The target was a DUF1491 domain-containing protein from Rhodospirillales.

Target sequence: MKTIRIKTEIWIKAHLRVCDRNLLPAVIRRRGDPDAGSILIKLDRLDGTCVILTRCQTVDGEQAWVKAFGELTSLDIDGEAYIAKQIALDPDIWLLEIEDPNAKYEIDGVLI

Starting minibinder: QRLTEAQVREAYREFLRQYREFAEDAREAYRERLEDTDDEEKAAMFRSQIAYYEQGLAGGGRNLPAREKRRFAVPLEEVAERLRAQ

The two are predicted to dock like this:
Amino acid sequence: MKTIRIKTEIWIKAHLRVCDRNLLPAVIRRRGDPDAGSILIKLDRLDGTCVILTRCQTVDGEQAWVKAFGELTSLDIDGEAYIAKQIALDPDIWLLEIEDPNAKYEIDGVLI
Amino acid sequence: QRLTEAQVREAYREFLRQYREFAEDAREAYRERLEDTDDEEKAAMFRSQIAYYEQGLAGGGRNLPAREKRRFAVPLEEVAERLRAQ
Repeated sequence: MKTIRIKTEIWIKAHLRVCDRNLLPAVIRRRGDPDAGSILIKLDRLDGTCVILTRCQTVDGEQAWVKAFGELTSLDIDGEAYIAKQIALDPDIWLLEIEDPNAKYEIDGVLI
Repeated sequence: QRLTEAQVREAYREFLRQYREFAEDAREAYRERLEDTDDEEKAAMFRSQIAYYEQGLAGGGRNLPAREKRRFAVPLEEVAERLRAQ
């Protein structure tokens, strides 16, 4: 049986409902390709810092999430510069922004 | 190269266009979720988000928090600083 791929727009809409259940305000800042667009997630700490999550594949070909700045939070200005560069490189990418001042957000899936 | 005064004005108009489109979409998305829930905690958050974007739209994008200005690819604050510096 073939693996059924979830369209990116469907994943985004479902994830917004997860954020709603956890009472985390979340918005789509930028729409990408609804079928197969990549996803950037910005977790805004509301204190001038943020965390940026991006998707990657493991060596086994599985989908995972990675923090673009490693173990550290980034300054908001540096996070925005990274986002702008990623959008310039991949115009099909989605940008989701979540207010997470208390660092309670947990990504759905493997976090490397 | 630094932007001219005309380029700064055009960047501001582009910010207003992008903000309005974004804010209208965000407001509508939360209105739809508000209609679909009977959970009062979620509804209160949805109403708060709707009110936030309604206030921004009613002001025509003026006096928005710096956070909203950073959300768009129009570097209005950086451009203004560069013009004043030289």

All structures and binding effects described here were computed, and none was measured.

## Mutant 1: R70M

R70M, in helix 3, left predicted binding essentially unchanged and was not kept. The arginine had formed a salt bridge with target D76, whereas methionine lay against target I77 and E80. Either the charge pair mattered little or the new packing made up for it.

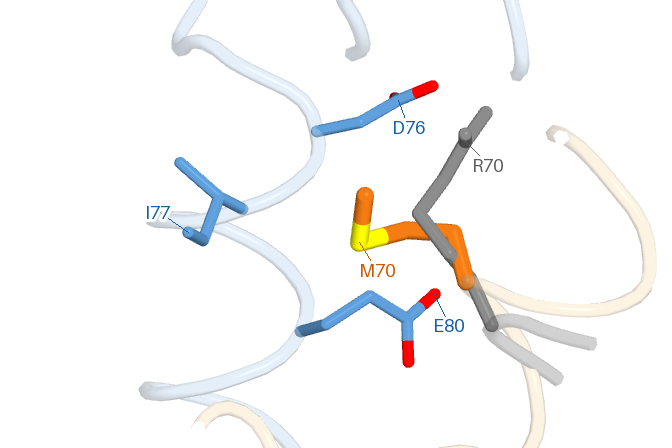
R70M, with the old side chain in gray, the new one in orange, and target D76, I77 and E80 in blue. Here and below, any dashes link polar atoms that lie close in one sampled model; the text counts only contacts that most of the models share.

## Mutant 2: R71Q

R71Q, also in helix 3, caused a large predicted loss. R71 had paired with target E97, rested against target R29 and made a backbone hydrogen bond to it. The mutant could not be placed reliably on the target. Glutamine is shorter and neutral, which suggested that this position needed arginine's charge, reach or both.

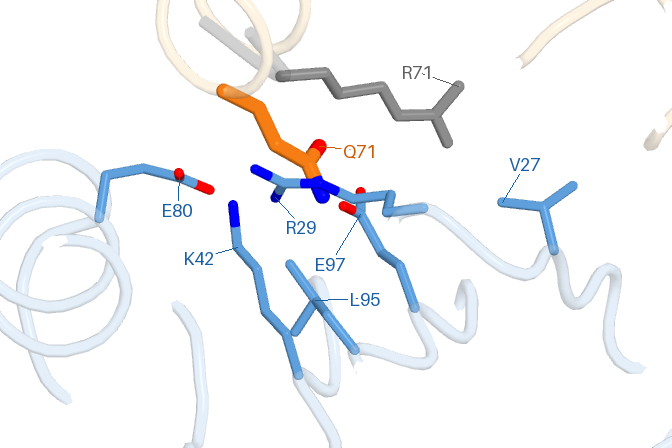
R71Q laid onto the parent's pose, near target R29, K42, E80 and E97.

## Mutant 3: K42F, R67K

Combining K42F in helix 2 with R67K in helix 3 gave a large predicted loss. Binder K42 had touched target D20, while R67 had formed salt bridges with target D44, E97 and E99 and leaned on target L46. No dependable complex emerged. Lysine may span that acidic cluster less well than arginine's broad guanidinium group, but the bulky F42 could also have been responsible.

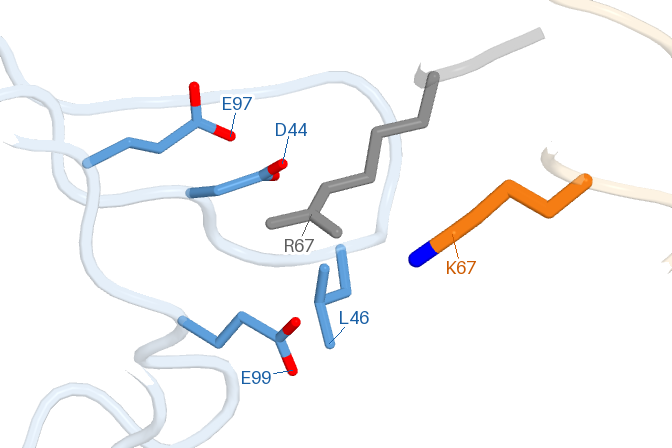
R67K on the parent's pose, with target D44, L46, E97 and E99.

## Mutant 4: E5L, R9L, R33G

The helix 1 edits E5L, R9L and R33G led to a steep predicted loss, leaving the binding mode unresolved. Of the replaced residues, only R33 had held a steady contact, a salt bridge to target D20. Glycine removes that charge and can loosen a helix, making R33G the likeliest cause, though it was not tested alone.

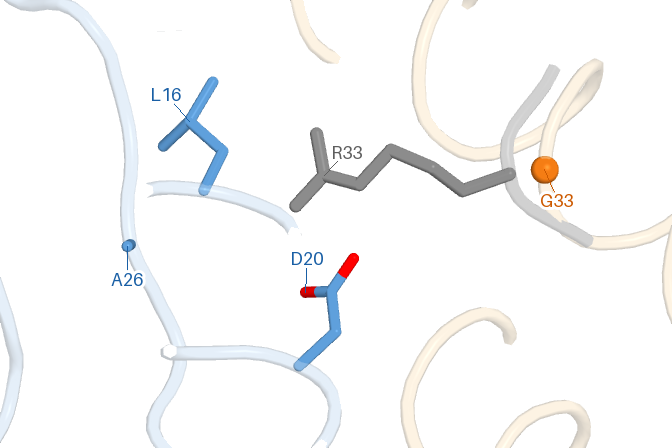
R33G overlaid on the parent's pose, beside target L16, D20 and A26.

## Mutant 5: Y30F, R67Q

Y30F in helix 1 and R67Q in helix 3 produced a large predicted loss, with no trustworthy placement. Phenylalanine lacks the hydroxyl that Y30 had offered for hydrogen bonding to the backbone of target A26. Glutamine cannot replace R67's salt bridges. Either change might have sufficed.

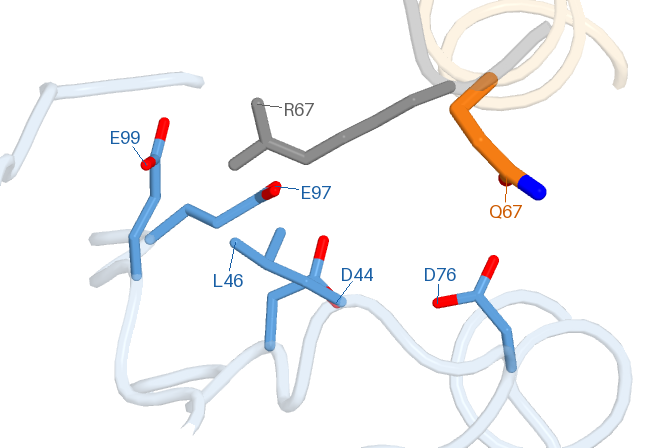
R67Q on the parent's pose, with target D44, L46, D76, E97 and E99.

## Mutant 6: A29G, N63K

A29G in helix 1 and N63K in a loop brought a predicted gain, and this mutant became the parent. Neither position contacted the target steadily, before or after. Elsewhere, binder D25 gained a salt bridge to target R31, binder A26 and Y30 settled against target V27, and binder M45 left target L24. Helix 1 may have seated itself better, but neither edit could be credited separately.

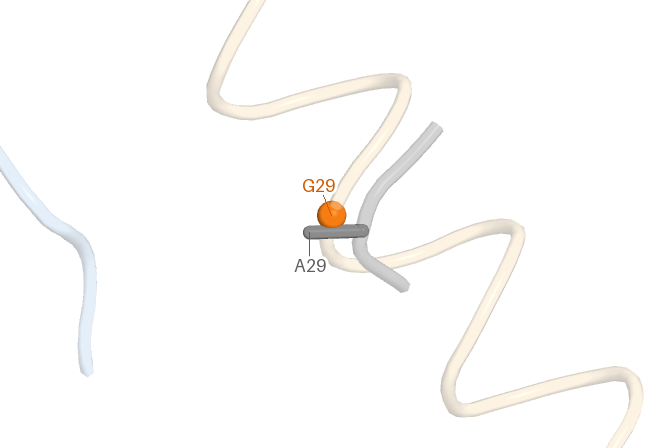
A29G, with no target residue close enough to be drawn.

## Mutant 7: F22Y

F22Y, in helix 1, yielded a predicted gain and was carried forward. Phenylalanine had covered target V27, I28 and R29; tyrosine retained V27 and R29. Binder R33 now packed against target D20, binder M45 regained target L24, and binder R71 approached the similarly charged target K42.

Meanwhile, binder Y30 lost its packing with target V27, binder R33 its hydrogen bond to the target A26 backbone, and binder D36 its salt bridge to target R17. A more polar ring may suit the neighborhood of target R29, but these mixed changes did not clearly explain the gain.

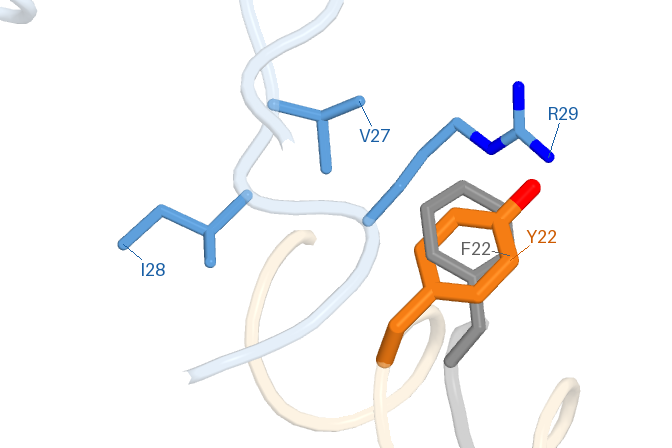
F22Y beside target V27, I28 and R29.

## Mutant 8: D25W, M45L, V74M

With D25W, M45L and V74M, one in each helix, the predicted loss was large and the complex became uncertain. D25 had paired with target R31, M45 had lain along target L23, L24 and P25, and V74 had only grazed target I77. Losing the charge pair or methionine's flexible fit to the loop were both plausible causes.

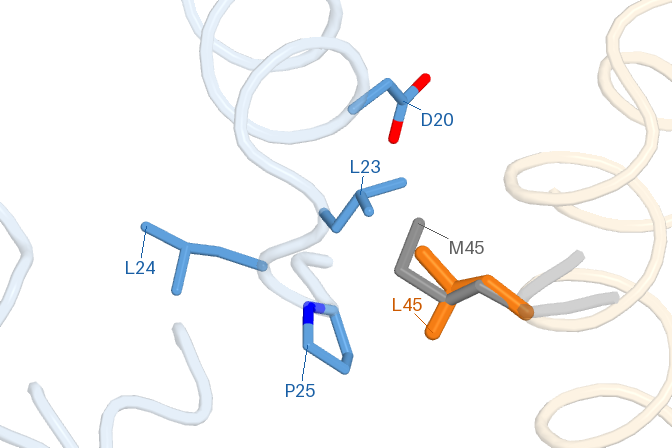
M45L with target D20, L23, L24 and P25.

## Mutant 9: E32M, K42V, P75F

E32M, K42V and P75F, in helices 1, 2 and 3 respectively, gave a predicted gain, and all three entered the parent. Binder K42 had by now rested against target R21 and L23; valine touched only L23. Positions 32 and 75 had no lasting target contact in either form. A small nonpolar residue may suit the leucine while avoiding positive charge near the arginine, although its contribution was not isolated.

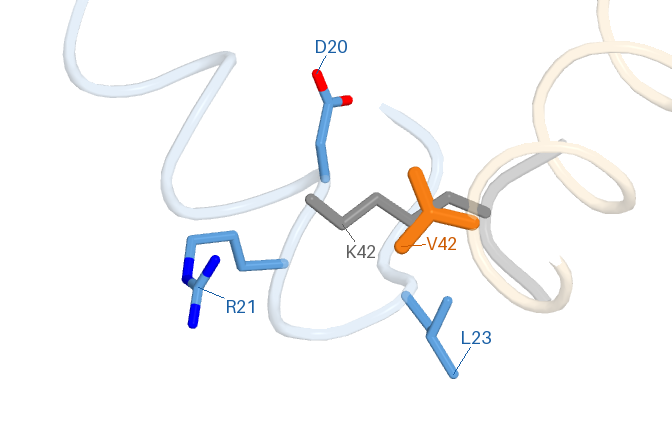
K42V near target D20, R21 and L23.

## Mutant 10: Y22F, R33V, R71K

Y22F and R33V in helix 1, with R71K in helix 3, resulted in a heavy predicted loss. Y22 had covered target V27 and R29, R33 had paired with target D20, and R71 with target E80 and E97. The mutant had no reliable docking. It undid a favorable edit, removed a charge and shortened a basic side chain, so the blame could not be apportioned.

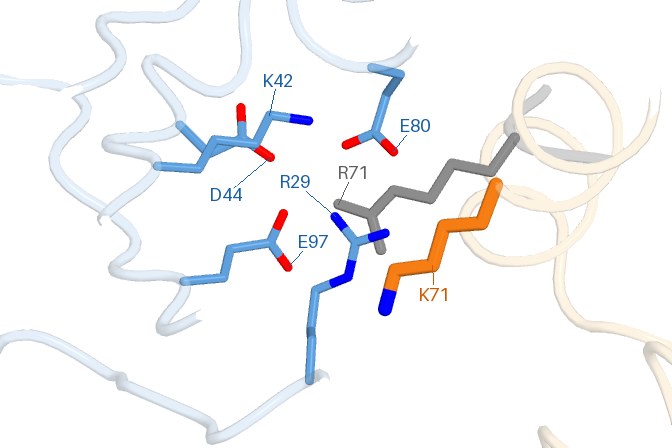
R71K laid onto the parent's pose, among target R29, K42, D44, E80 and E97.

## Mutant 11: Y53W

Y53W, in helix 2, was predicted to be about neutral, so the parent kept tyrosine. Both rings rested on target V27, and the larger one found no additional partner.

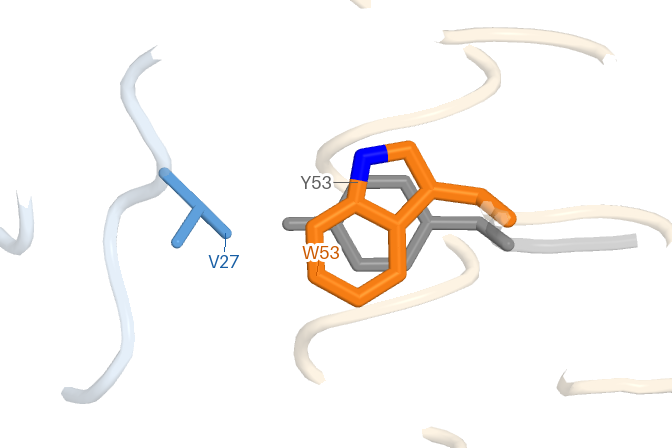
Y53W next to target V27.

## Mutant 12: Y22F, R67D

Pairing Y22F with R67D caused a large predicted loss, without a credible bound arrangement. Y22 had lain over target V27 and R29, and R67 had bridged to target D44 and E99. Those acids would probably repel an aspartate, adding to any cost of reverting the tyrosine.

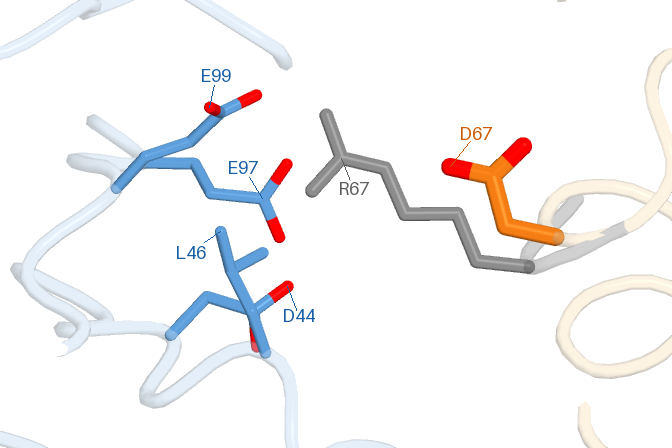
R67D on the parent's pose, with target D44, L46, E97 and E99.

## Mutant 13: Y22F, V74A, E78Q

Y22F with the helix 3 edits V74A and E78Q came out as a predicted loss. F22 regained target I28. Binder Y30 returned to target V27 and binder R33 to the target A26 backbone, while R33 stopped packing against target D20 and binder M45 against target L24. This largely reversed the shifts of mutant 7.

V74 had touched target I77 and E80, but alanine reached only E80. Position 78 stayed against target A84. The reversion probably contributed, perhaps along with thinner packing at position 74.

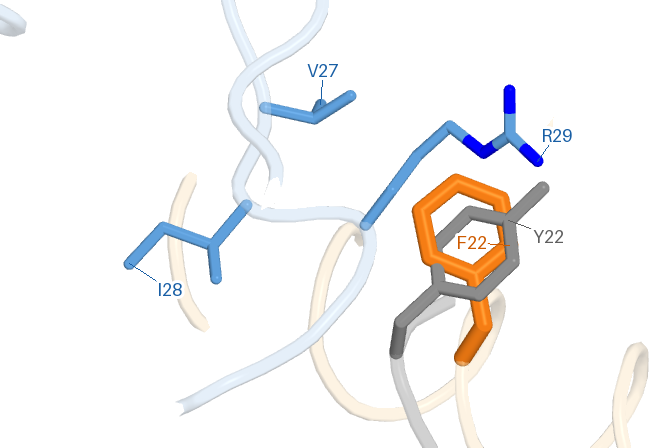
Y22F beside target V27, I28 and R29.

## Mutant 14: F46W, R71Y, E78D

For F46W in helix 2 plus R71Y and E78D in helix 3, a large loss was predicted, and the new contacts could not be established. F46 had leaned on target D20, and E78 on target A84. Tyrosine cannot reproduce R71's salt bridges to target E80 and E97, which made it the leading suspect given the R71Q result.

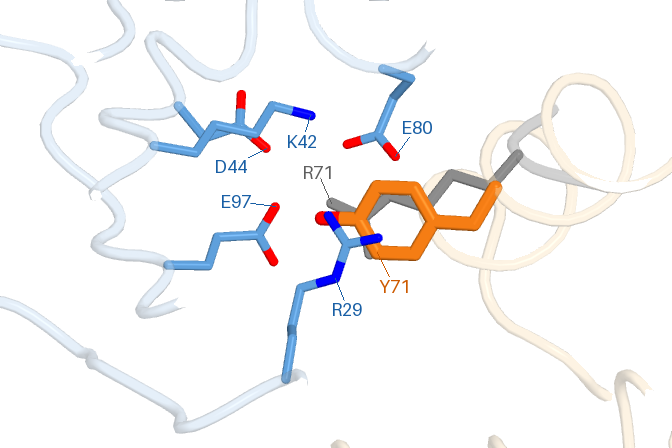
R71Y overlaid on the parent's pose, near target R29, K42, D44, E80 and E97.

## Mutant 15: Y30W, R33H

Y30W and R33H, a turn apart in helix 1, led to a severe predicted loss with no well-defined complex. Y30 had hydrogen-bonded to the target A26 backbone, and R33 had paired with target D20. Tryptophan positions its donor differently, and histidine is shorter and mostly neutral, so both interactions may have suffered.

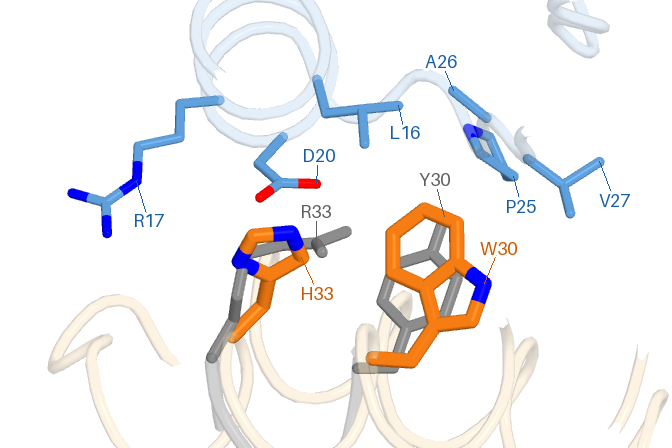
Y30W and R33H on the parent's pose, near target R17, D20, A26 and V27.

## Mutant 16: E41A, V42Y

The adjacent helix 2 edits E41A and V42Y gave a large predicted loss, and the binder's position was left uncertain. Both parent residues had touched target L23. Alanine may have been too short to reach it, or tyrosine too bulky to fit beside it.

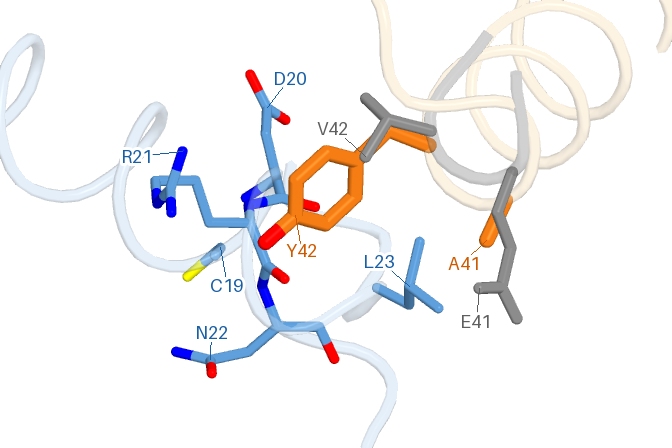
E41A and V42Y on the parent's pose, with target C19, D20, R21, N22 and L23.

## Final design

Mutant 9 was the best overall, with a large predicted gain over the start. It carried F22Y, A29G, E32M, K42V, N63K and P75F.

Final sequence: QRLTEAQVREAYREFLRQYREYAEDAREGYRMRLEDTDDEEVAAMFRSQIAYYEQGLAGGGRKLPAREKRRFAVFLEEVAERLRAQ

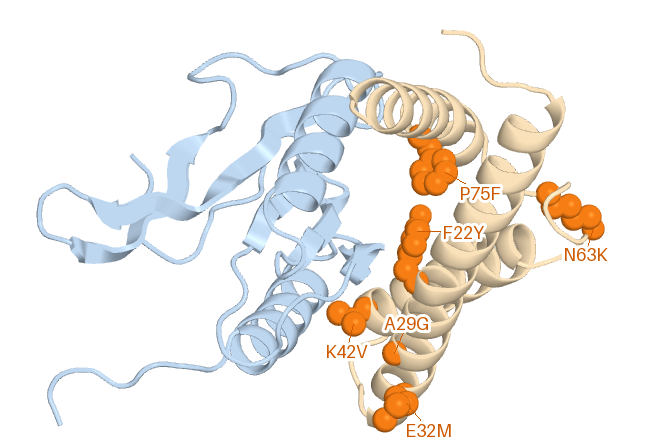
The final complex, with the target in pale blue, the binder in pale orange and side chains that differ from the start as orange spheres.

The predictions favored long, basic side chains facing the target's acids: binder R33 at target D20, R67 at target D44 and E99, and R71 at target E80 and E97. Every mutant that replaced one showed a large predicted loss, although only R71 was edited alone.

Along the target's A26 to R29 strand, they favored tyrosine over phenylalanine at binder position 22 and accepted either tyrosine or tryptophan at 53. The best design also retained Y30 for its hydrogen bond to the target backbone, a small A26 against target V27, and an acidic D25 opposite target R31. Binder E41, V42, M45 and Q49 covered the target's L23 to P25 loop, F46 met target D20, and V74 and E78 lined the target helix from I77 to A84.

Above all, the predictions argued against shortening, neutralizing or reversing the charge of those arginines. On weaker evidence from combined edits, they also discouraged replacing binder Y30 or putting an aromatic ring at binder position 42.